Binding an arginine-rich face of ribosomal protein uS9 with a nanobody

A surface crowded with arginines poses a mixed chemical problem. Each side chain ends in a positively charged group that is costly to remove from water, yet that group sits on a long, flexible, partly nonpolar stem. The small ribosomal subunit protein uS9 of Treponema pallidum presents such a surface, and the binder examined against it here is a nanobody (VHH). All structures and binding outcomes described are computed, and none has been measured.

Target sequence: MKNLGIGTGRRKTAVARVCIRMGNGNVTVNRRDVGAYFPTAEQLRRVREPLFATANERRYDVIVNVYGGGLDGQAGACAHGIARALVRADASNQASLRAGGLLTRDSRMVERKKYGQRGARRRFQFSKR

Starting nanobody: QVQLVESGGGLVQPGGSLRLSCAASGFTISNYEMNWYRQVPGQGLEWVTSIETDGSTHYADSVKGRFTVSRDNPKSTVSLQMNSLKPEDTGVYYCMADNEDDAGDYHWGQGTQVTVSS

Computed backbone of the complex, before any changes:
């Protein structure tokens, strides 16, 4: 099956790599059914939310490789990655995903910045107290 | 003109090695996560490996320990060293630049064929 959309999602330290193919609604995470991978109903709802928001629950098969973080972060990363992949599969999905806030990466995930000087940091050598 | 060009593909025996290269022109890769995907005959596009803007690397389970990705931001290139190749690694390998903060800012290369056959 050809991949129709590909996206990477992030939540806290979790990263999800998502591929979307034409199919019949199967969602797999790390080679397991999504229901077998995520133990709570809220996590499952979170992961499936972008599919519901675009009315695509049965149109695609979704394949996810996820790593990092805990299961809650992973569910969020999956949701984010699925949303990004859906936009790339069909641009008409963007409006409902944006309206639901599903395309927004968690703003608390801040990558460490690299500046021109290695080791640049605050001076702590000699505090005045 | 934005462009990604892959090279280094070819025919190799099982257990052999190849080194793929991805050269970017018209933009710098420093703000992009760089990715390798492969199109496997009969199975569609599969994520292989990624290297983040800070150099952190990630690999699919099927290639861990055999593949090594690296980036050279000043030269706008990404490399994929592939060792201990198996017939299952056969496919067209694509380089992909992804701005993780903008779903619409991404670029694909044209692909390079890797064939692992005895």
């Amino acid at each position: 099956m050809k991949n129709l959309g590909i996206g990477t999602g992030r939540r806290k330290t979790a990263v999800a790599r998502v591929c979307i193919r034409m199919g019949n609604g199967n969602v797999t995470v790390n080679r397991r059914d999504v229901g077998a991978y995520f133990p709570t109903a809220e996590q499952l709802r979170r992961v499936r939310e972008p599919l519901f928001a675009t009315a695509n629950e049965r149109r695609y098969d979704v394949i996810v490789n996820v790593y990092g973080g805990g299961l809650d972060g992973q569910a969020g990363a999956c949701a984010h990655g699925i949303a990004r992949a859906l936009v790339r599969a069909d641009a008409s999905n963007q409006a409902s995903l944006r309206a639901g806030g599903l395309l927004t990466r968690d703003s608390r995930m801040v990558e460490r910045k690299k500046y021109g000087q290695r080791g640049a940091r605050r001076r702590f050598q000699f505090s005045k107290r | 003109q934005v462009q990604l060009v892959e090279s280094g593909g070819g025919l190799v025996q099982p257990g052999g090695s190849l080194r793929l290269s991805c050269a970017a022109s018209g933009f710098t890769i420093s703000n992009y996560e760089m990715n390798w995907y492969r199109q496997v005959p009969g199975q569609g596009l599969e994520w292989v490996t990624s290297i983040e803007t800070d150099g952190s690397t990630h690999y699919a389970d099927s290639v861990k320990g055999r593949f090594t990705v690296s980036r050279d931001n000043p030269k706008s290139t990404v490399s994929l060293q592939m060792n201990s190749l198996k017939p299952e690694d056969t496919g067209v390998y694509y380089c992909m630049a992804d701005n993780e903060d903008d779903a619409g800012d991404y670029h694909w290369g044209q692909g390079t064929q890797v064939t692992v056959s005895s």

Residues are numbered sequentially along each chain, without an antibody scheme. On the target, I6, T8, R10, R17 and Y67 lie in strands, while R84, V87, R88 and Q94 are helical. The nanobody initially meets the strands with CDR1, CDR2 and its framework, and the helical region with CDR3. Each variant is made from, and compared with, the best design so far, called the baseline.

The first change, D98S, replaces a CDR3 aspartate that forms salt bridges with target R84 and R88. Computed binding goes down sharply, and the starting design remains the baseline. The variant cannot be placed reliably on the target, which suggests that a neutral hydroxyl is a poor substitute for the carboxylate.

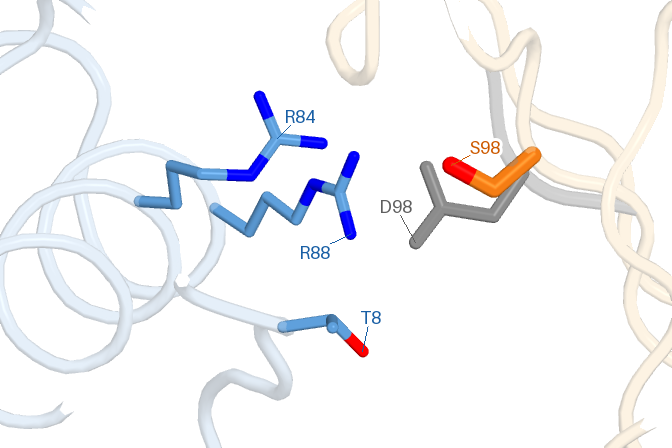
D98S is overlaid on the baseline pose, with the old side chain in gray, the new one in orange, and target T8, R84 and R88 in blue. In every panel, a dashed line is a polar contact in that particular model; some don't hold up in repeat predictions, and the text doesn't count them.

In CDR2, S50D alters a serine that hydrogen-bonds to target R17. The variant ranks higher and becomes the baseline. D50 forms salt bridges with target R10 and R17, so the gain probably comes from putting a negative charge within reach of these neighboring arginines.

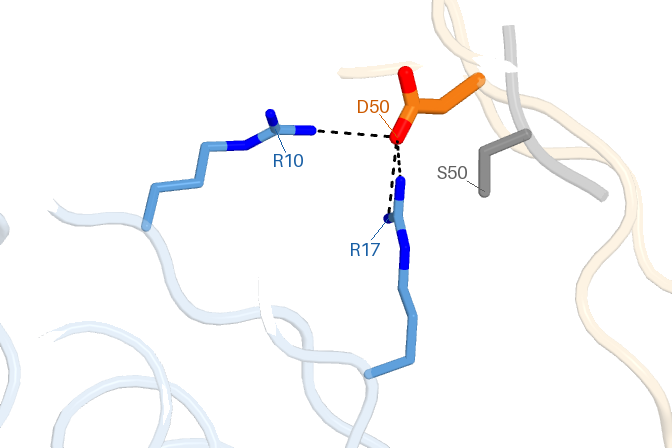
S50D is shown with target R10 and R17.

D98E lengthens the acid paired with target R84 and R88 by one methylene group. It is predicted to destabilize the complex severely and is discarded. No dependable binding arrangement emerges. Because the charge is preserved, the position of the carboxylate appears to matter as well as its presence.

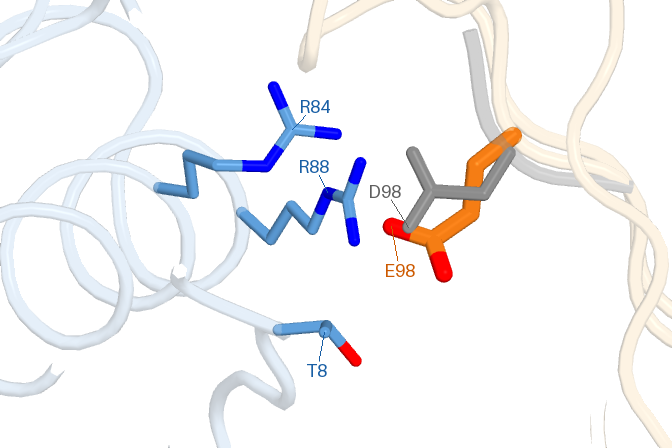
D98E is superimposed on the baseline pose beside target T8, R84 and R88.

Another variant combines E33L, S56Y and Y106N. In the baseline, E33 of CDR1 forms a salt bridge with target R10, S56 of CDR2 has no persistent partner, and Y106 of CDR3 rests against target R88. The combination ranks far lower and is dropped. Its placement is uncertain, and although the lost charge and lost aromatic ring are plausible causes, the changes cannot be judged separately.

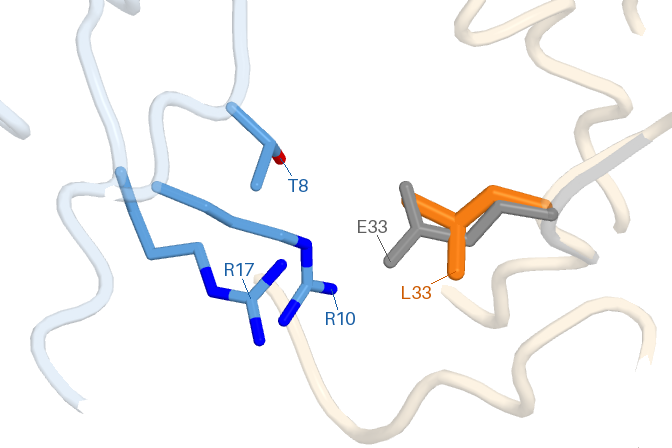
E33L is laid over the baseline pose near target T8, R10 and R17.

E100M replaces a CDR3 glutamate that has a salt bridge to target R105 and a backbone hydrogen bond to target R84. Computed binding goes up substantially, and the change is carried forward. M100 keeps the backbone bond and lies against target R10 and R84. A flexible nonpolar chain may gain more by covering these arginines than the glutamate gains from its ion pair.

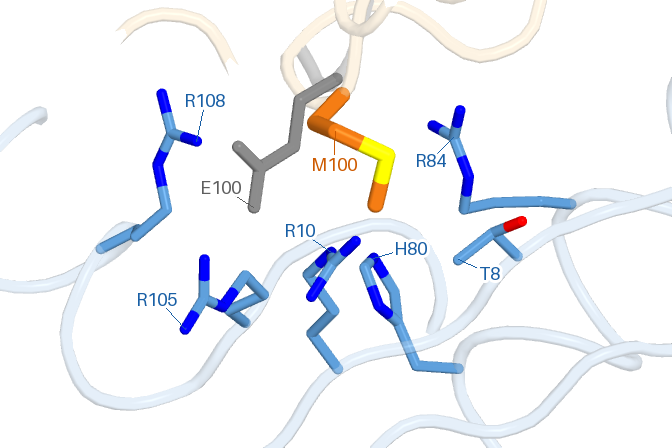
E100M appears among target T8, R10, H80, R84, R105 and R108.

With D50Y, an aromatic residue takes the place of the CDR2 aspartate bridging target R10 and R17. The variant ranks much lower, so D50 stays. The model finds no trustworthy arrangement, probably because the charge is gone and a bulky ring must fit where serine and aspartate need little room.

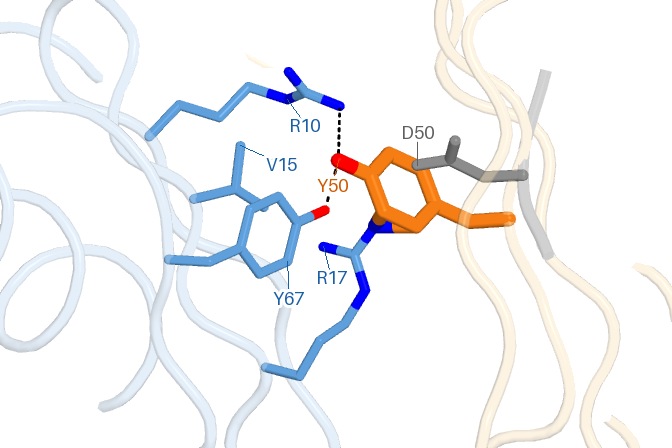
D50Y is shown with target R10, V15, R17 and Y67.

G104T adds a side chain to a CDR3 glycine with no lasting target contact. Computed binding is essentially unchanged, and the baseline keeps glycine. T104 grazes target V87 and Q94, and framework W47 picks up contact with target Y67, but these additions bring no evident benefit.

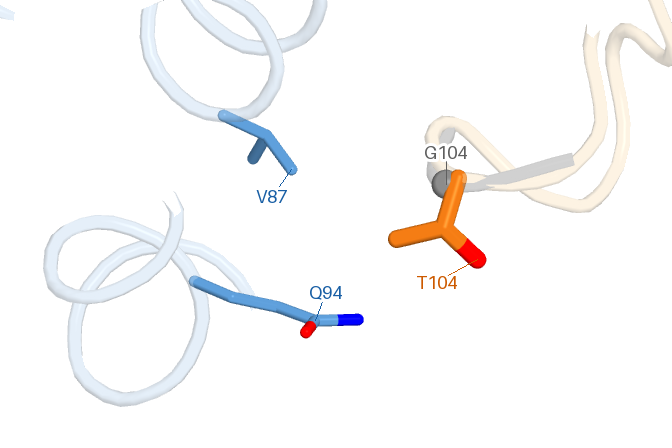
G104T is drawn beside target V87 and Q94.

D101G removes the side chain of a CDR3 aspartate that likewise lacks a regular partner. The variant ranks about level with the baseline and is not adopted. Glycine also makes no sustained contact, suggesting that this acid contributes little despite the target's positive charge.

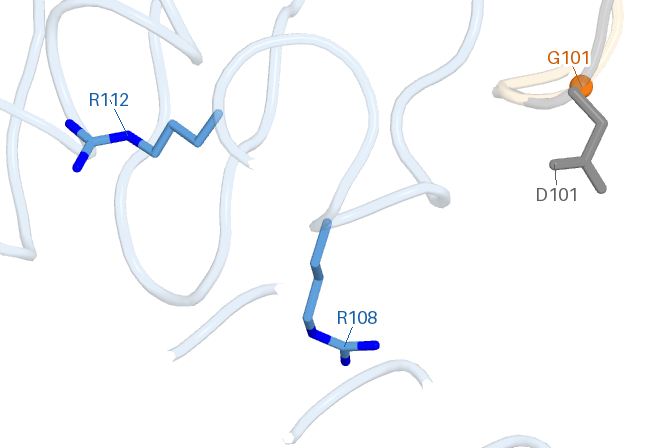
D101G is shown with target R108 and R112.

Y106F takes the hydroxyl off the CDR3 tyrosine lying against target R88. Computed binding goes down, and tyrosine is retained. The phenylalanine ring still rests on R88, so the contacts do not explain the apparent value of the hydroxyl.

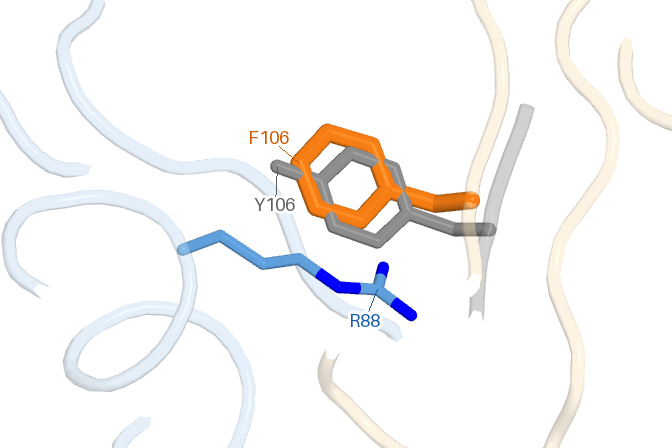
Y106F appears next to target R88.

N99S, D101A and A103P are made together in CDR3. Binder N99 has a backbone hydrogen bond to target R84, D101 has no regular partner, and A103 sits against target R84 and V87 with a backbone hydrogen bond to R88. The set is predicted to destabilize the complex strongly and is set aside. The backbone bonds persist and P103 additionally reaches target L103, but binder M100 loses its contact with target R10. A shift in the loop may be responsible, though this variant cannot assign it to one change.

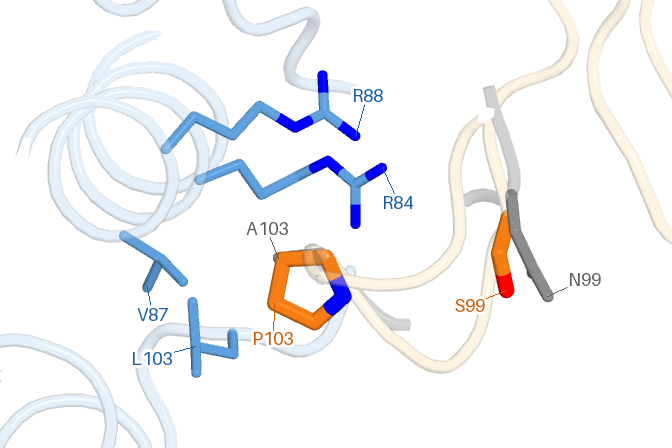
A103P and N99S are shown with target R84, V87, R88 and L103.

D98W puts an indole in place of the carboxylate held by target R84 and R88. Computed binding goes down steeply, leaving the baseline as it is. No reliable complex is obtained. Since a small neutral residue, a longer acid and a large aromatic all fare similarly, this position seems to require both the charge and the short reach of aspartate.

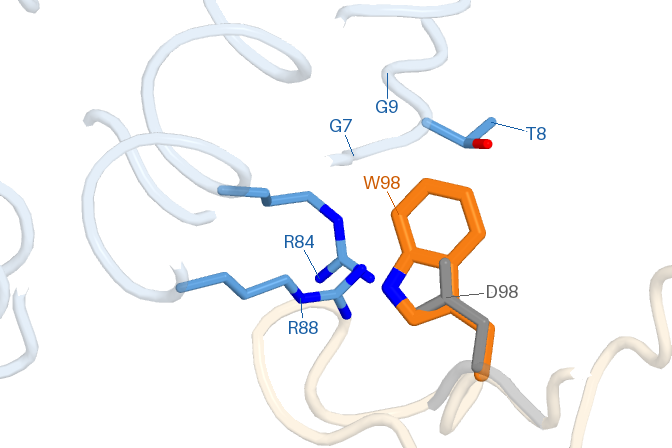
D98W is overlaid on the baseline pose with target G7, T8, G9, R84 and R88.

D101Y introduces a ring at the CDR3 aspartate that has no persistent contact. This variant ranks lower and is not kept. Y101 only brushes target R84. Given that glycine is tolerated here, added bulk is a likelier cause than lost charge, although so slight a contact does not establish a mechanism.

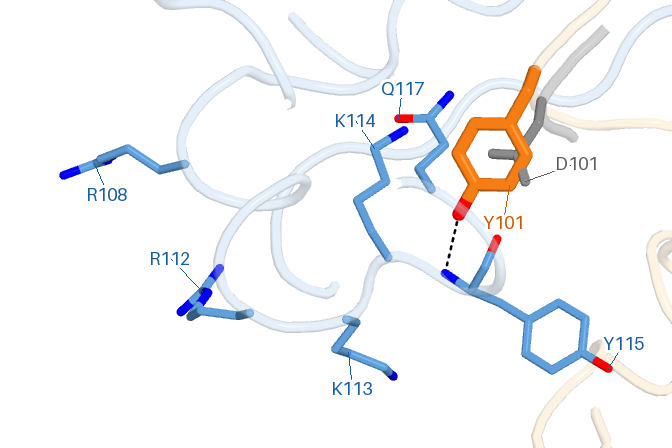
D101Y is drawn with target R108, R112, K113, K114, Y115 and Q117.

T53V and H58G in CDR2 are next combined with G104T in CDR3. Of the original residues, only H58 regularly meets the target, lightly touching R17 and Y67. The combination is predicted to stabilize the complex, and all three changes enter the baseline. V53 and G58 make no sustained contact, while T104 skims target V87 and Q94. G104T alone makes no clear difference, so the gain presumably involves at least one CDR2 change, but the contacts do not reveal which or why.

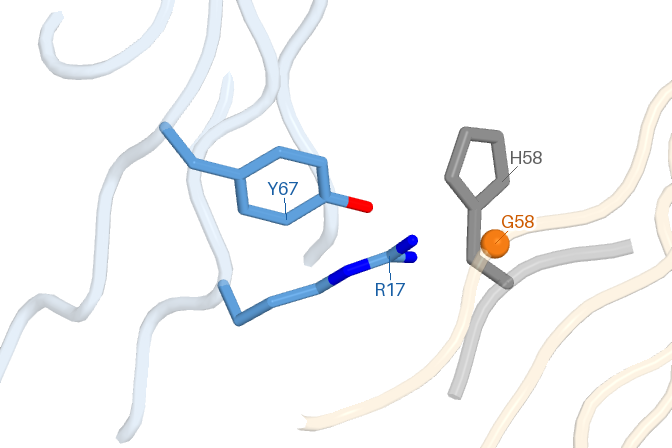
H58G is shown beside target R17 and Y67.

G58I, M100L and A103D form a further variant. Binder G58 has no steady partner, M100 now nestles against target T8, R10 and R84, and A103 contacts target R84 and V87. M100 and A103 also make backbone hydrogen bonds to target R84 and R88, respectively. The variant ranks far lower and is rejected, with no binding geometry that can be trusted. Branched leucine may fit less well than methionine, or aspartate may be poorly suited beside nonpolar V87, and an effect of I58 cannot be excluded.

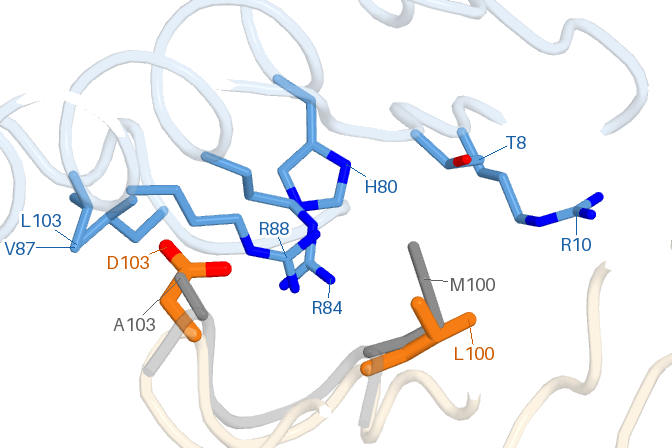
A103D and M100L are superimposed on the baseline pose among target T8, R10, H80, R84, V87, R88 and L103.

A103P on its own replaces the alanine that touches target R84 and V87 and bonds through the backbone to R88. Computed binding goes down, and alanine stays. Proline preserves those interactions and adds target L103, so the contacts alone do not account for the decline. Its ring may constrain CDR3 unfavorably.

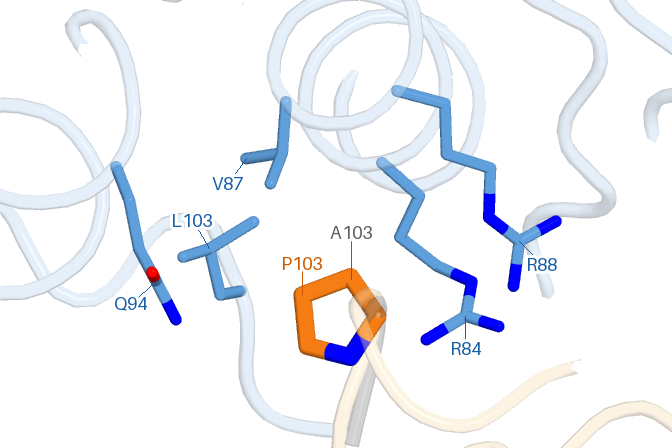
A103P is shown with target R84, V87, R88, Q94 and L103.

The best design overall carries S50D, T53V, H58G, E100M and G104T. It ranks far higher than the starting nanobody, and its interface is predicted with confidence.

Final nanobody: QVQLVESGGGLVQPGGSLRLSCAASGFTISNYEMNWYRQVPGQGLEWVTDIEVDGSTGYADSVKGRFTVSRDNPKSTVSLQMNSLKPEDTGVYYCMADNMDDATDYHWGQGTQVTVSS

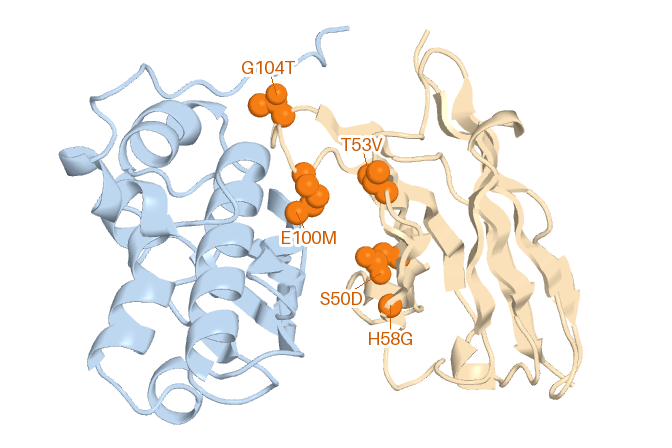
The whole final complex is shown with the target in pale blue, the binder in pale orange, and side chains that differ from the start as orange spheres.

Against this target, the predictions favor precisely placed acids over negative charge in general. Binder D98 pairs with target R84 and R88, and D50 with target R10 and R17, supported by binder E33 and E52 at R10. Position 100 does better with methionine than glutamate, lying along target T8, R10 and R84. The predictions also favor alanine at binder position 103, beside target V87, and tyrosine at 106, against target R88. Framework aromatics complete the modelled interface, with Y37 and W108 on target I6 and W47 on target R17 and Y67, although their importance is untested. V53, G58 and T104 are supported only as a group. The predictions argue against altering the charge or length of D98, placing tyrosine at 50 or 101, introducing proline at 103, and removing the hydroxyl of Y106.